Nanobody mutations against a cupin domain-containing protein from Geminicoccus

Target sequence: MTNPRPQAFDPDLAIPPEGEATLEGYASDDGVLTTGTWTHAGGRLSAEFAYDEVCILLSGHVRLTDHSGYTAEFKAGETFVIPKGFKGTWETIEPVLKHYVIFDPSRKTS

Starting nanobody, numbered sequentially like the target: QVQLVESGGGLVQPGRSLRLSCAASGYSISGKSMAWYRQAPGKQRELVASINSHGTKLYADSVKGRFTISRDNGKNTVYLQMNSLKPEDTAVYYCNVPSPNYWGQGTQVTVSS

Computed backbone of the complex, before any changes:
Amino acid sequence: MTNPRPQAFDPDLAIPPEGEATLEGYASDDGVLTTGTWTHAGGRLSAEFAYDEVCILLSGHVRLTDHSGYTAEFKAGETFVIPKGFKGTWETIEPVLKHYVIFDPSRKTS
Amino acid sequence: QVQLVESGGGLVQPGRSLRLSCAASGYSISGKSMAWYRQAPGKQRELVASINSHGTKLYADSVKGRFTISRDNGKNTVYLQMNSLKPEDTAVYYCNVPSPNYWGQGTQVTVSS
């Protein structure tokens, strides 16, 4: 029998010169809570979020725009939530290093 | 040992469609993010689309509305449906698992008249 152990997010995931990188971290046994680190070098991505995601932005600058034109911007040091159902554009203005926490109760049967 | 094997590439005329597959073996894709990248001759490799374990899909602007990424965890396979192909889509397409950073060997897609 082994007690579960605390684990850190990986702060050292390198931002590639292009594209994205992901390092998955913790996942609860039922998959409802997952964490990790995501990087994105730059540019615009179309995104649809099927779950709530807490974003902890370690470096970078991001602009989120929905289909109505509503825009929110976040910079290094900020923590924000992308709520379930968001559809729009993720624009990486400056290279992003972010920790994320995903809450997805649809993975649980009860 | 982990292998990612891409298939479905080929030579097609502009406006046509292709469906790429990436079959994983020795590794379960459940709970993992999966991605498609492409690299044209003399160009840097670029992200085309990604899908996480919860179904969030990200697309490069250059393929938005034309390409669709999907996954079938039961078949341990990720797909890229490529519609309305253009000559600028010509590249080697790679399947990627970002963590732990696994890559396939690639499949050639050529769009030419």

Every structure and binding outcome described here is a computational prediction, not a measurement.

Mutant 1. The Leu58→Met mutant is predicted to bind the target more weakly than the template, the best design so far and at this point the starting nanobody. The mutation replaces a branched hydrophobic side chain in CDR2 with a more flexible one. Neither sequence docks reliably, so contacts cannot explain the difference.

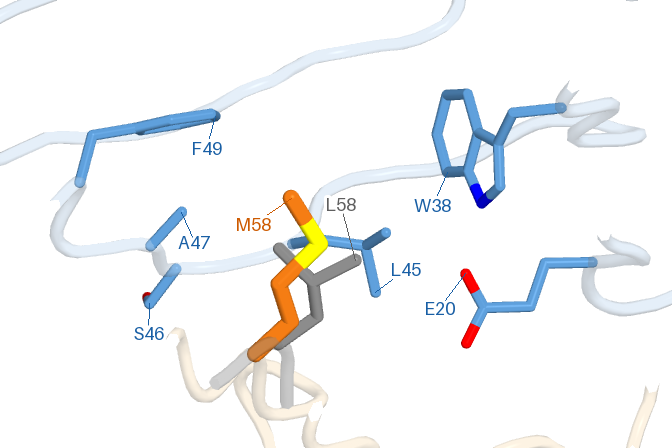
Leu58→Met near target Trp38, Leu45 and Ala47, with the old side chain gray, the new one orange and target residues blue, as in all close-ups. Only one of the repeated predictions is pictured each time, with dashes for its possible hydrogen bonds; some don't hold up in repeat predictions, and the text doesn't count them.

Mutant 2. In terms of predicted binding, Thr56→Tyr is a step backward from the template. A small CDR2 hydroxyl side chain becomes a large aromatic one, and the nanobody's placement on the target remains uncertain.

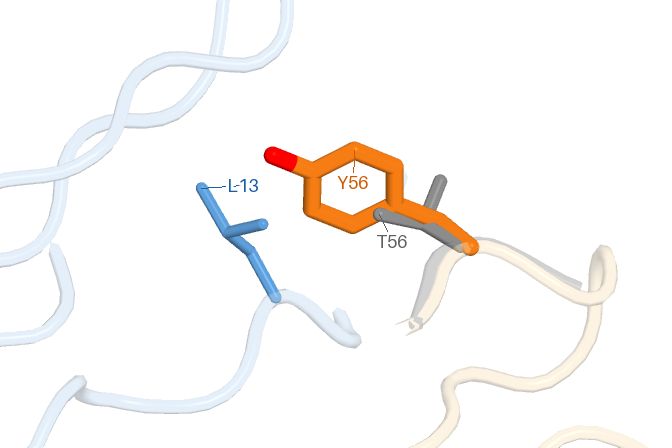
Thr56→Tyr near target Leu13, with the old binder laid onto the new pose.

Mutant 3. With Ser53→Thr and Leu58→Glu, the template is expected to remain the better binder. The pair adds a methyl group and a negative charge to CDR2. No dependable interface appears, and the two effects cannot be separated.

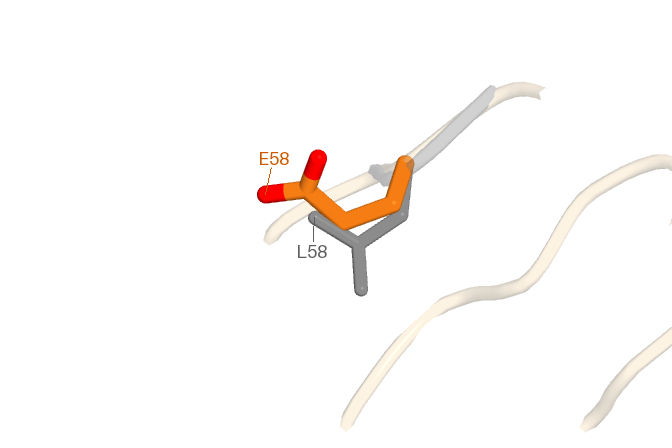
Leu58→Glu, with the old binder laid onto the new pose and no target residue close enough to draw.

Mutant 4. For Leu58→Phe, computed binding deteriorates relative to the template. This CDR2 position stays hydrophobic and gains a ring, but the model still settles on no clear binding mode.

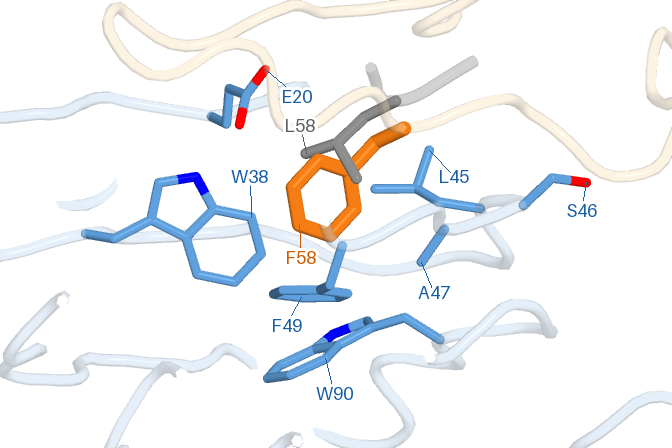
Leu58→Phe near target Trp38, Leu45, Ala47 and Phe49.

Mutant 5. The mutant carrying Ser53→Asn and Ser99→Ile is a weaker predicted binder than the template. It puts an amide in CDR2 and a branched hydrocarbon in CDR3. The docking is too uncertain to show which matters.

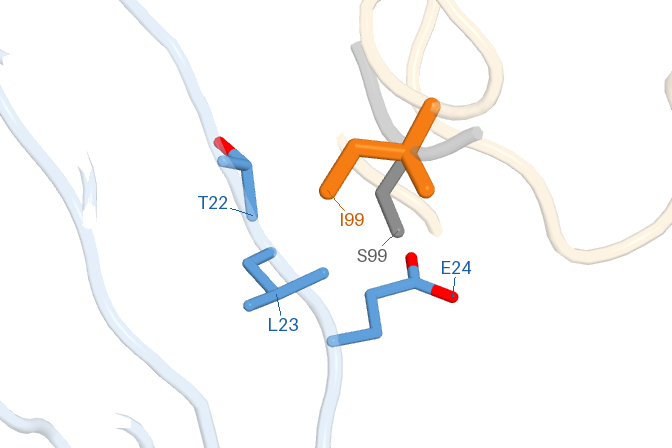
Ser99→Ile near target Thr22, Leu23 and Glu24.

Mutant 6. Together, Ser33→Lys and Asn52→Gln are a setback for modelled binding. Both lengthen a polar side chain, in CDR1 and CDR2 respectively, and the lysine adds a positive charge. There is again no trustworthy complex to interpret, and the starting nanobody remains the template.

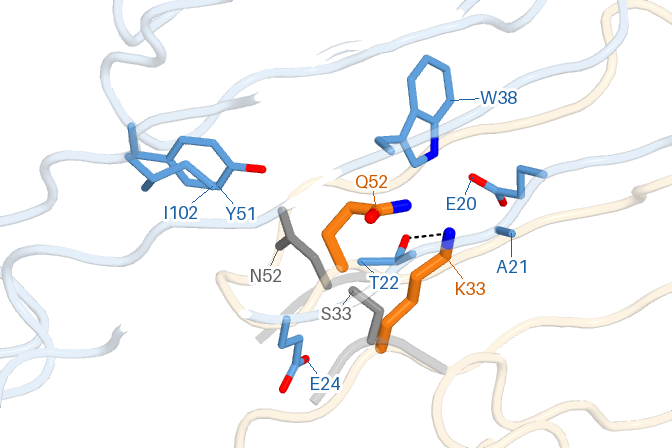
Ser33→Lys and Asn52→Gln near target Glu20, Thr22, Glu24 and Tyr51.

Mutant 7. With Pro98→Gly, the template is predicted to be outperformed as a binder. The nanobody now takes up a defined position, although Gly98, in CDR3, only grazes target Ala21. The benefit therefore probably comes from the backbone: proline restricts the chain and fills space with its ring, whereas glycine lets the loop bend and approach closely. This mutant becomes the template.

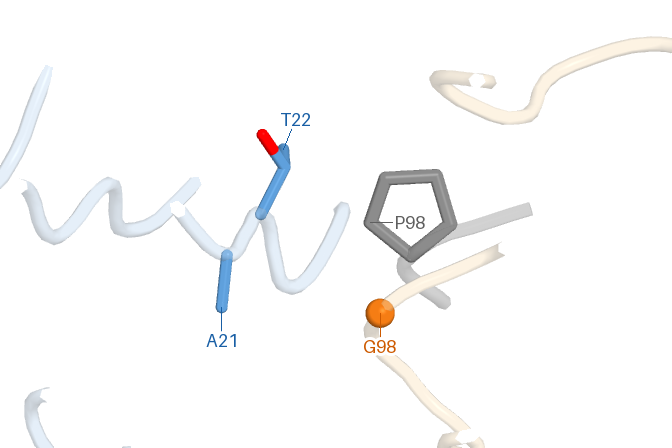
Pro98→Gly beside target Ala21 and Thr22.

Mutant 8. For Ser33→Leu with Ser50→Gly, predicted binding deteriorates sharply. In the template, Ser33 of CDR1 rests against target Thr22 and hydrogen-bonds to target Glu24 through both side chain and backbone, while Ser50 of CDR2 hydrogen-bonds to target Glu20. The mutant loses both hydroxyls and its defined pose. Small donors appear to suit these glutamates, though neither serine is tested alone.

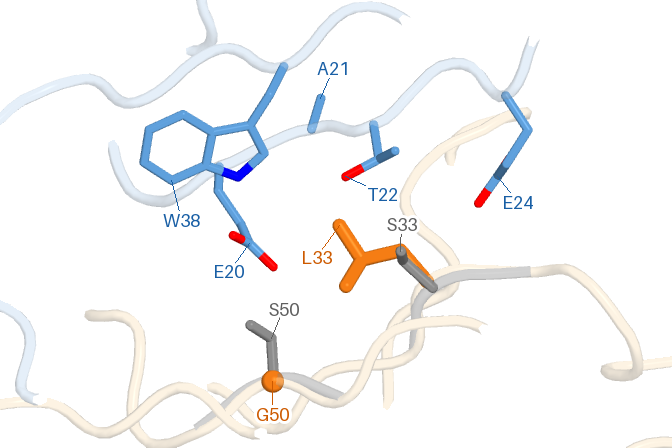
Ser33→Leu and Ser50→Gly near target Glu20, Thr22 and Glu24, with the mutant laid onto the earlier design's pose.

Mutant 9. The Asn52→Arg mutant, set against the template, is a weaker binder in the model. Asn52 in CDR2 hydrogen-bonds to target Tyr51. Arginine instead forms a salt bridge with target Glu53, but also comes close to the like charge of target Lys98, and the nanobody's His54 loses its packing against target Asp104. The new salt bridge apparently does not pay for the repulsion and the lost contacts.

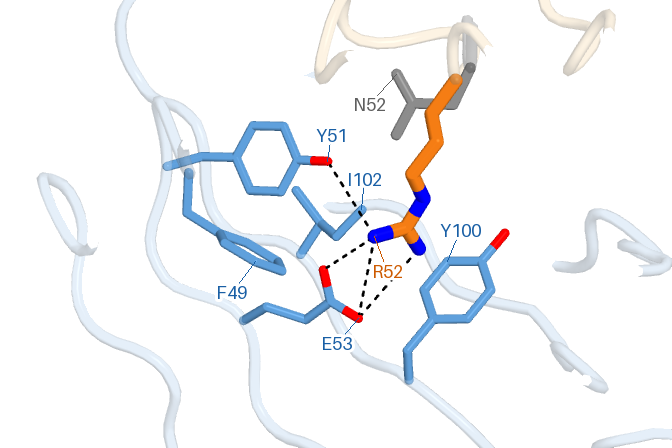
Asn52→Arg near target Phe49, Tyr51 and Glu53.

Mutant 10. In terms of predicted binding, Leu58→Thr is a large step backward. The template's Leu58 lies against target Ala47, and with threonine the complex is no longer well defined. A shorter, partly polar side chain probably cannot maintain that nonpolar contact.

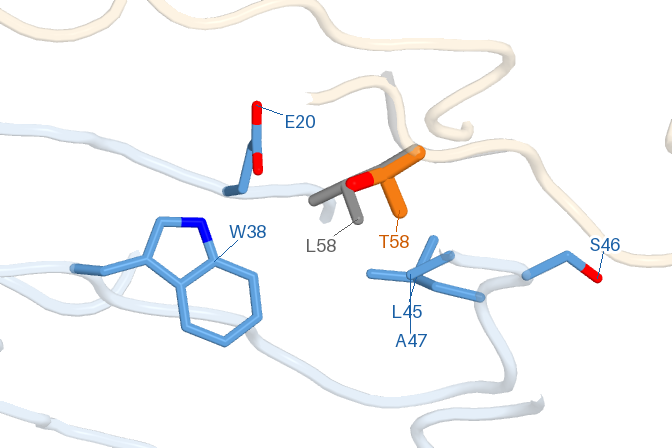
Leu58→Thr near target Trp38, Leu45 and Ala47, with the mutant laid onto the earlier design's pose.

Mutant 11. With Leu58→Tyr, the template is expected to be the better binder by far. Tyrosine has ample size to reach target Ala47, as leucine does, yet the docking becomes unreliable. With both a smaller and a larger residue faring badly, the site seems to select for shape.

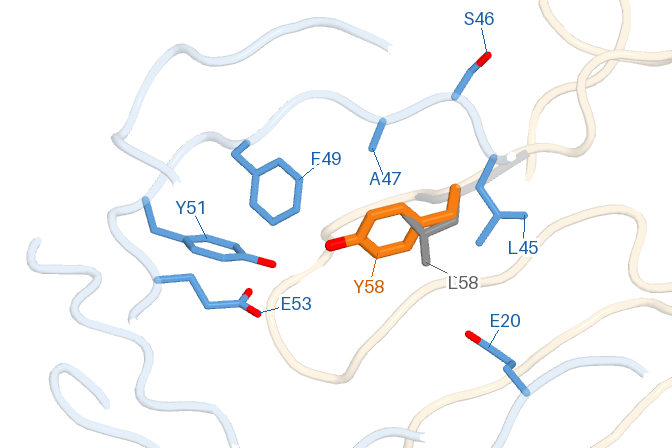
Leu58→Tyr near target Leu45, Ala47 and Phe49, with the mutant laid onto the earlier design's pose.

Mutant 12. For Tyr59→Pro, computed binding falls steeply. Tyr59 in CDR2 makes a main-chain hydrogen bond with the backbone of Ser46, in a target strand. Proline has no amide hydrogen and fits poorly into paired strands, which may be why the mutant finds no consistent placement.

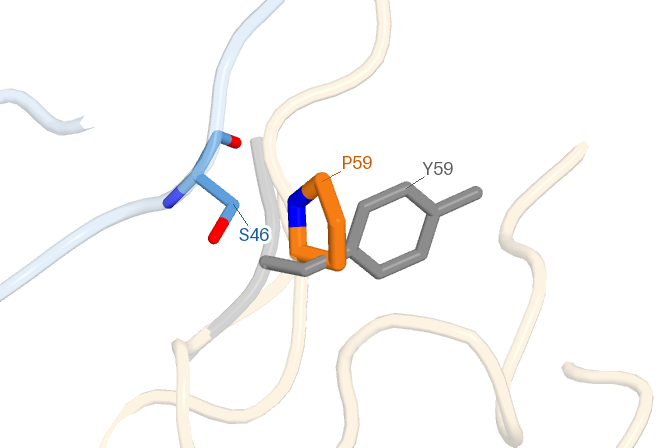
Tyr59→Pro beside target Ser46, with the mutant laid onto the earlier design's pose.

Mutant 13. The mutant combining Leu58→Glu and Tyr59→Arg is predicted to bind far more weakly than the template. Two charges replace the residues that meet target Ala47 and Ser46, and the pose dissolves. Arginine could in principle keep the backbone bond, so glutamate on a nonpolar surface is the likelier cause, but this pair cannot establish that.

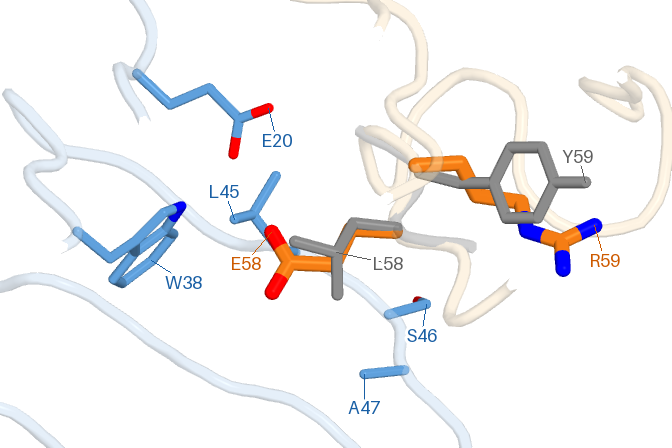
Leu58→Glu and Tyr59→Arg near target Leu45, Ser46 and Ala47, with the mutant laid onto the earlier design's pose.

Mutant 14. In terms of predicted binding, Ser53→Arg with Thr56→Gly is a large improvement over the template. Ser53 in CDR2 offers only a backbone hydrogen bond to target Arg107. Arg53 keeps it, lies along target Glu24 and Thr34, and hydrogen-bonds to the backbone of target Tyr26 and Thr35, as suits a long side chain tipped with donors. Gly56 gives up threonine's hydrogen bond and packing with target Tyr51, leaving a light touch. Elsewhere, the nanobody's Lys32 gains a salt bridge to target Glu24 and its Leu58 reaches target Trp38. Arginine supplies the visible new contacts and glycine may help the loop settle, but their shares are unknown. Both pass into the new template.

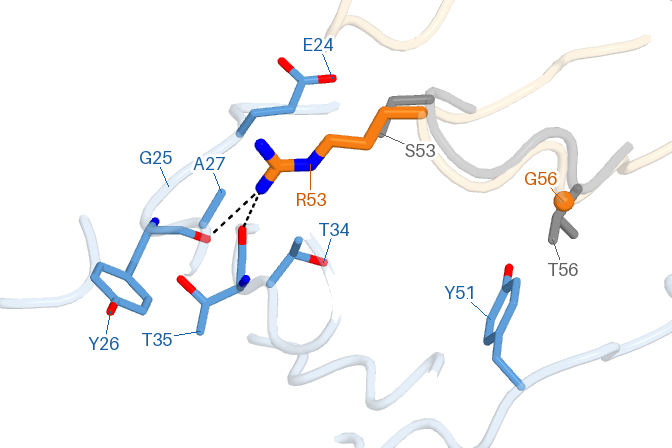
Ser53→Arg and Thr56→Gly near target Glu24, Tyr26, Thr34, Thr35 and Tyr51.

Mutant 15. With Leu58→Ile, the template is expected to remain much the stronger binder. Leu58 now nestles against target Trp38, Leu45 and Ala47. Isoleucine is the same size and similarly hydrophobic but branches nearer the backbone, and the mutant cannot be docked with confidence. This suggests that the patch needs leucine's particular geometry.

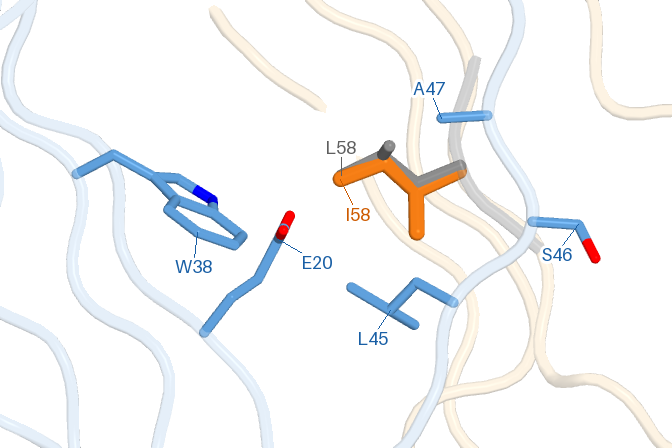
Leu58→Ile near target Trp38, Leu45 and Ala47, with the mutant laid onto the earlier design's pose.

Mutant 16. For Gly56→Asn with Gly98→Pro, modelled binding deteriorates greatly. In the template, Gly56 just brushes target Tyr51, and Gly98 does the same with target Ala21 and Thr22. The mutant has no settled binding mode. Restoring proline undoes the change that first gave a defined complex and could account for this, so asparagine's own effect is unresolved.

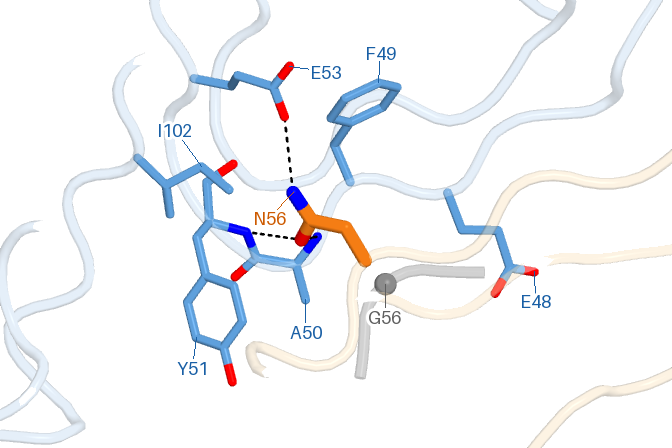
Gly56→Asn near target Phe49, Ala50 and Tyr51.

Mutant 17. The Pro100→Arg mutant, set against the template, is a stronger predicted binder. Pro100 in CDR3 has no lasting contact with the target. Arginine lies against target Pro16 and Ala21, hydrogen-bonds to the backbone of target Glu18 and Glu20, and forms a salt bridge with Glu18, matching this acidic stretch in both charge and hydrogen bonding. The nanobody's Gly98 and Ser99 also gain main-chain bonds to target Thr22, perhaps because the loop is freed of a proline, and framework Arg45 comes to rest against target Glu18. These gains appear to outweigh the loss of the salt bridge from Lys32 to target Glu24 and of Ser99's packing against target Leu23. This mutant becomes the template.

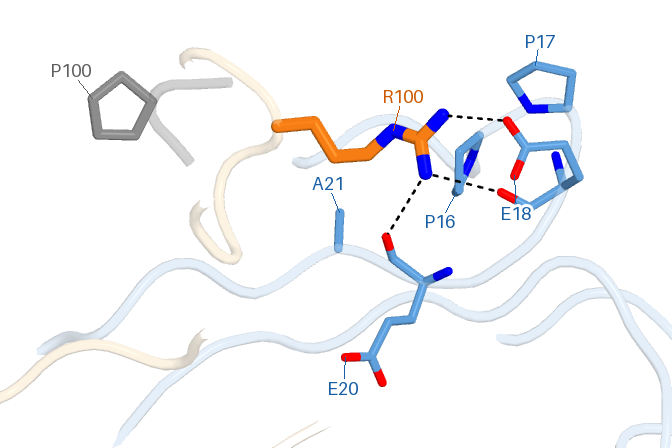
Pro100→Arg near target Pro16, Glu18, Glu20 and Ala21, with the old binder laid onto the new pose.

Mutant 18. In terms of computed binding, Gly98→Leu is a major step backward. Leucine makes contact with target Glu20 and Thr22, but glycine's main-chain bond to Thr22 disappears. The nanobody's Ser33 also loses its packing against target Thr22, as do its Gln44 and Arg45 against target Glu18. A side chain here seems to wedge the partners apart, consistent with glycine also outperforming proline.

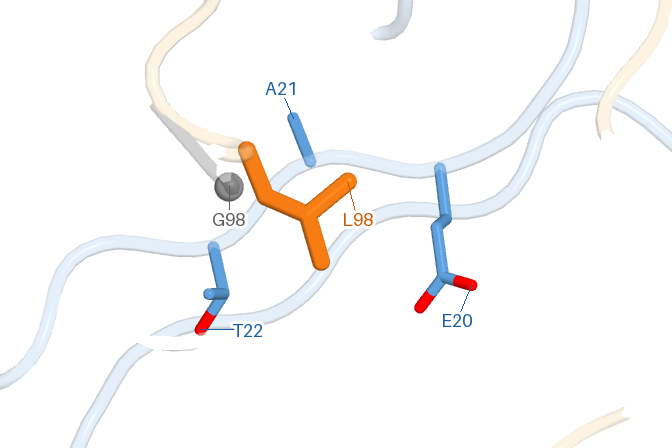
Gly98→Leu beside target Glu20, Ala21 and Thr22.

Mutant 19. With Leu58→Tyr, now on the current template, that template is predicted to be the far better binder. Leucine's fit against target Trp38, Leu45 and Ala47 is lost along with any reliable pose. The added contacts in CDR2 and CDR3 evidently do not compensate for what is probably a poorly fitting ring.

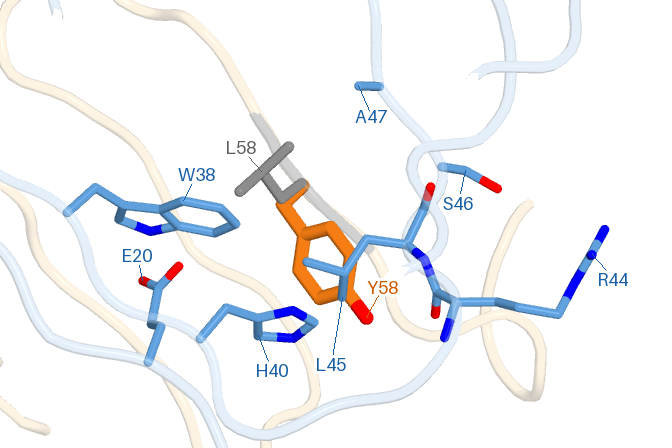
Leu58→Tyr near target Trp38, Leu45 and Ala47, with the mutant laid onto the earlier design's pose.

The best design overall is mutant 17, which carries Ser53→Arg, Thr56→Gly, Pro98→Gly and Pro100→Arg. It has a confidently modelled interface and is predicted to bind far better than the starting nanobody.

Final sequence: QVQLVESGGGLVQPGRSLRLSCAASGYSISGKSMAWYRQAPGKQRELVASINRHGGKLYADSVKGRFTISRDNGKNTVYLQMNSLKPEDTAVYYCNVGSRNYWGQGTQVTVSS

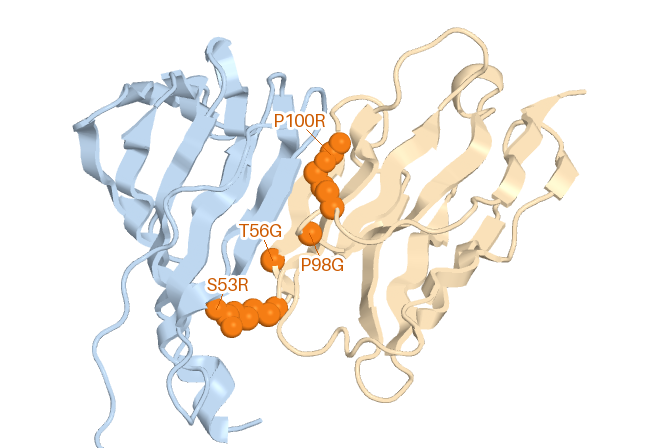
The whole final complex, with the target pale blue, the binder pale orange and the side chains that differ from the start as orange spheres.

Along the target's acidic stretch from Glu18 to Glu24, the predictions favor a close backbone approach flanked by hydrogen-bond donors and positive charge. In the nanobody, that means glycine at 98, pairing with target Thr22 alongside Ser99, and arginine at 100, reaching target Glu18. Ser33 and Ser50 supply small hydroxyls for target Glu24 and Glu20. The framework contributes too, with Tyr37 bonding to the backbone of target Glu20 and salt bridges from Arg45 to target Glu18 and from Asp61 to target Arg44, although these positions are untested.

In CDR2, the predictions favor leucine at 58 for the hydrophobic patch of target Trp38, Leu45 and Ala47, and a residue at 59 whose backbone can pair with target Ser46. Arginine at 53, reaching the backbone of target Tyr26 and Thr35, is favored in combination with glycine at 56. Asn52 provides a short, neutral partner for target Tyr51, and the untested His54 hydrogen-bonds to target Thr34 and Asp104.

The changes to avoid, on these predictions, are proline or leucine at nanobody position 98, proline at 59, removal of both hydroxyls at 33 and 50, and every replacement tried for Leu58, even isoleucine. Positive charge is favored only where its surroundings suit it, and arginine at 52, close to target Lys98, is best avoided despite its salt bridge.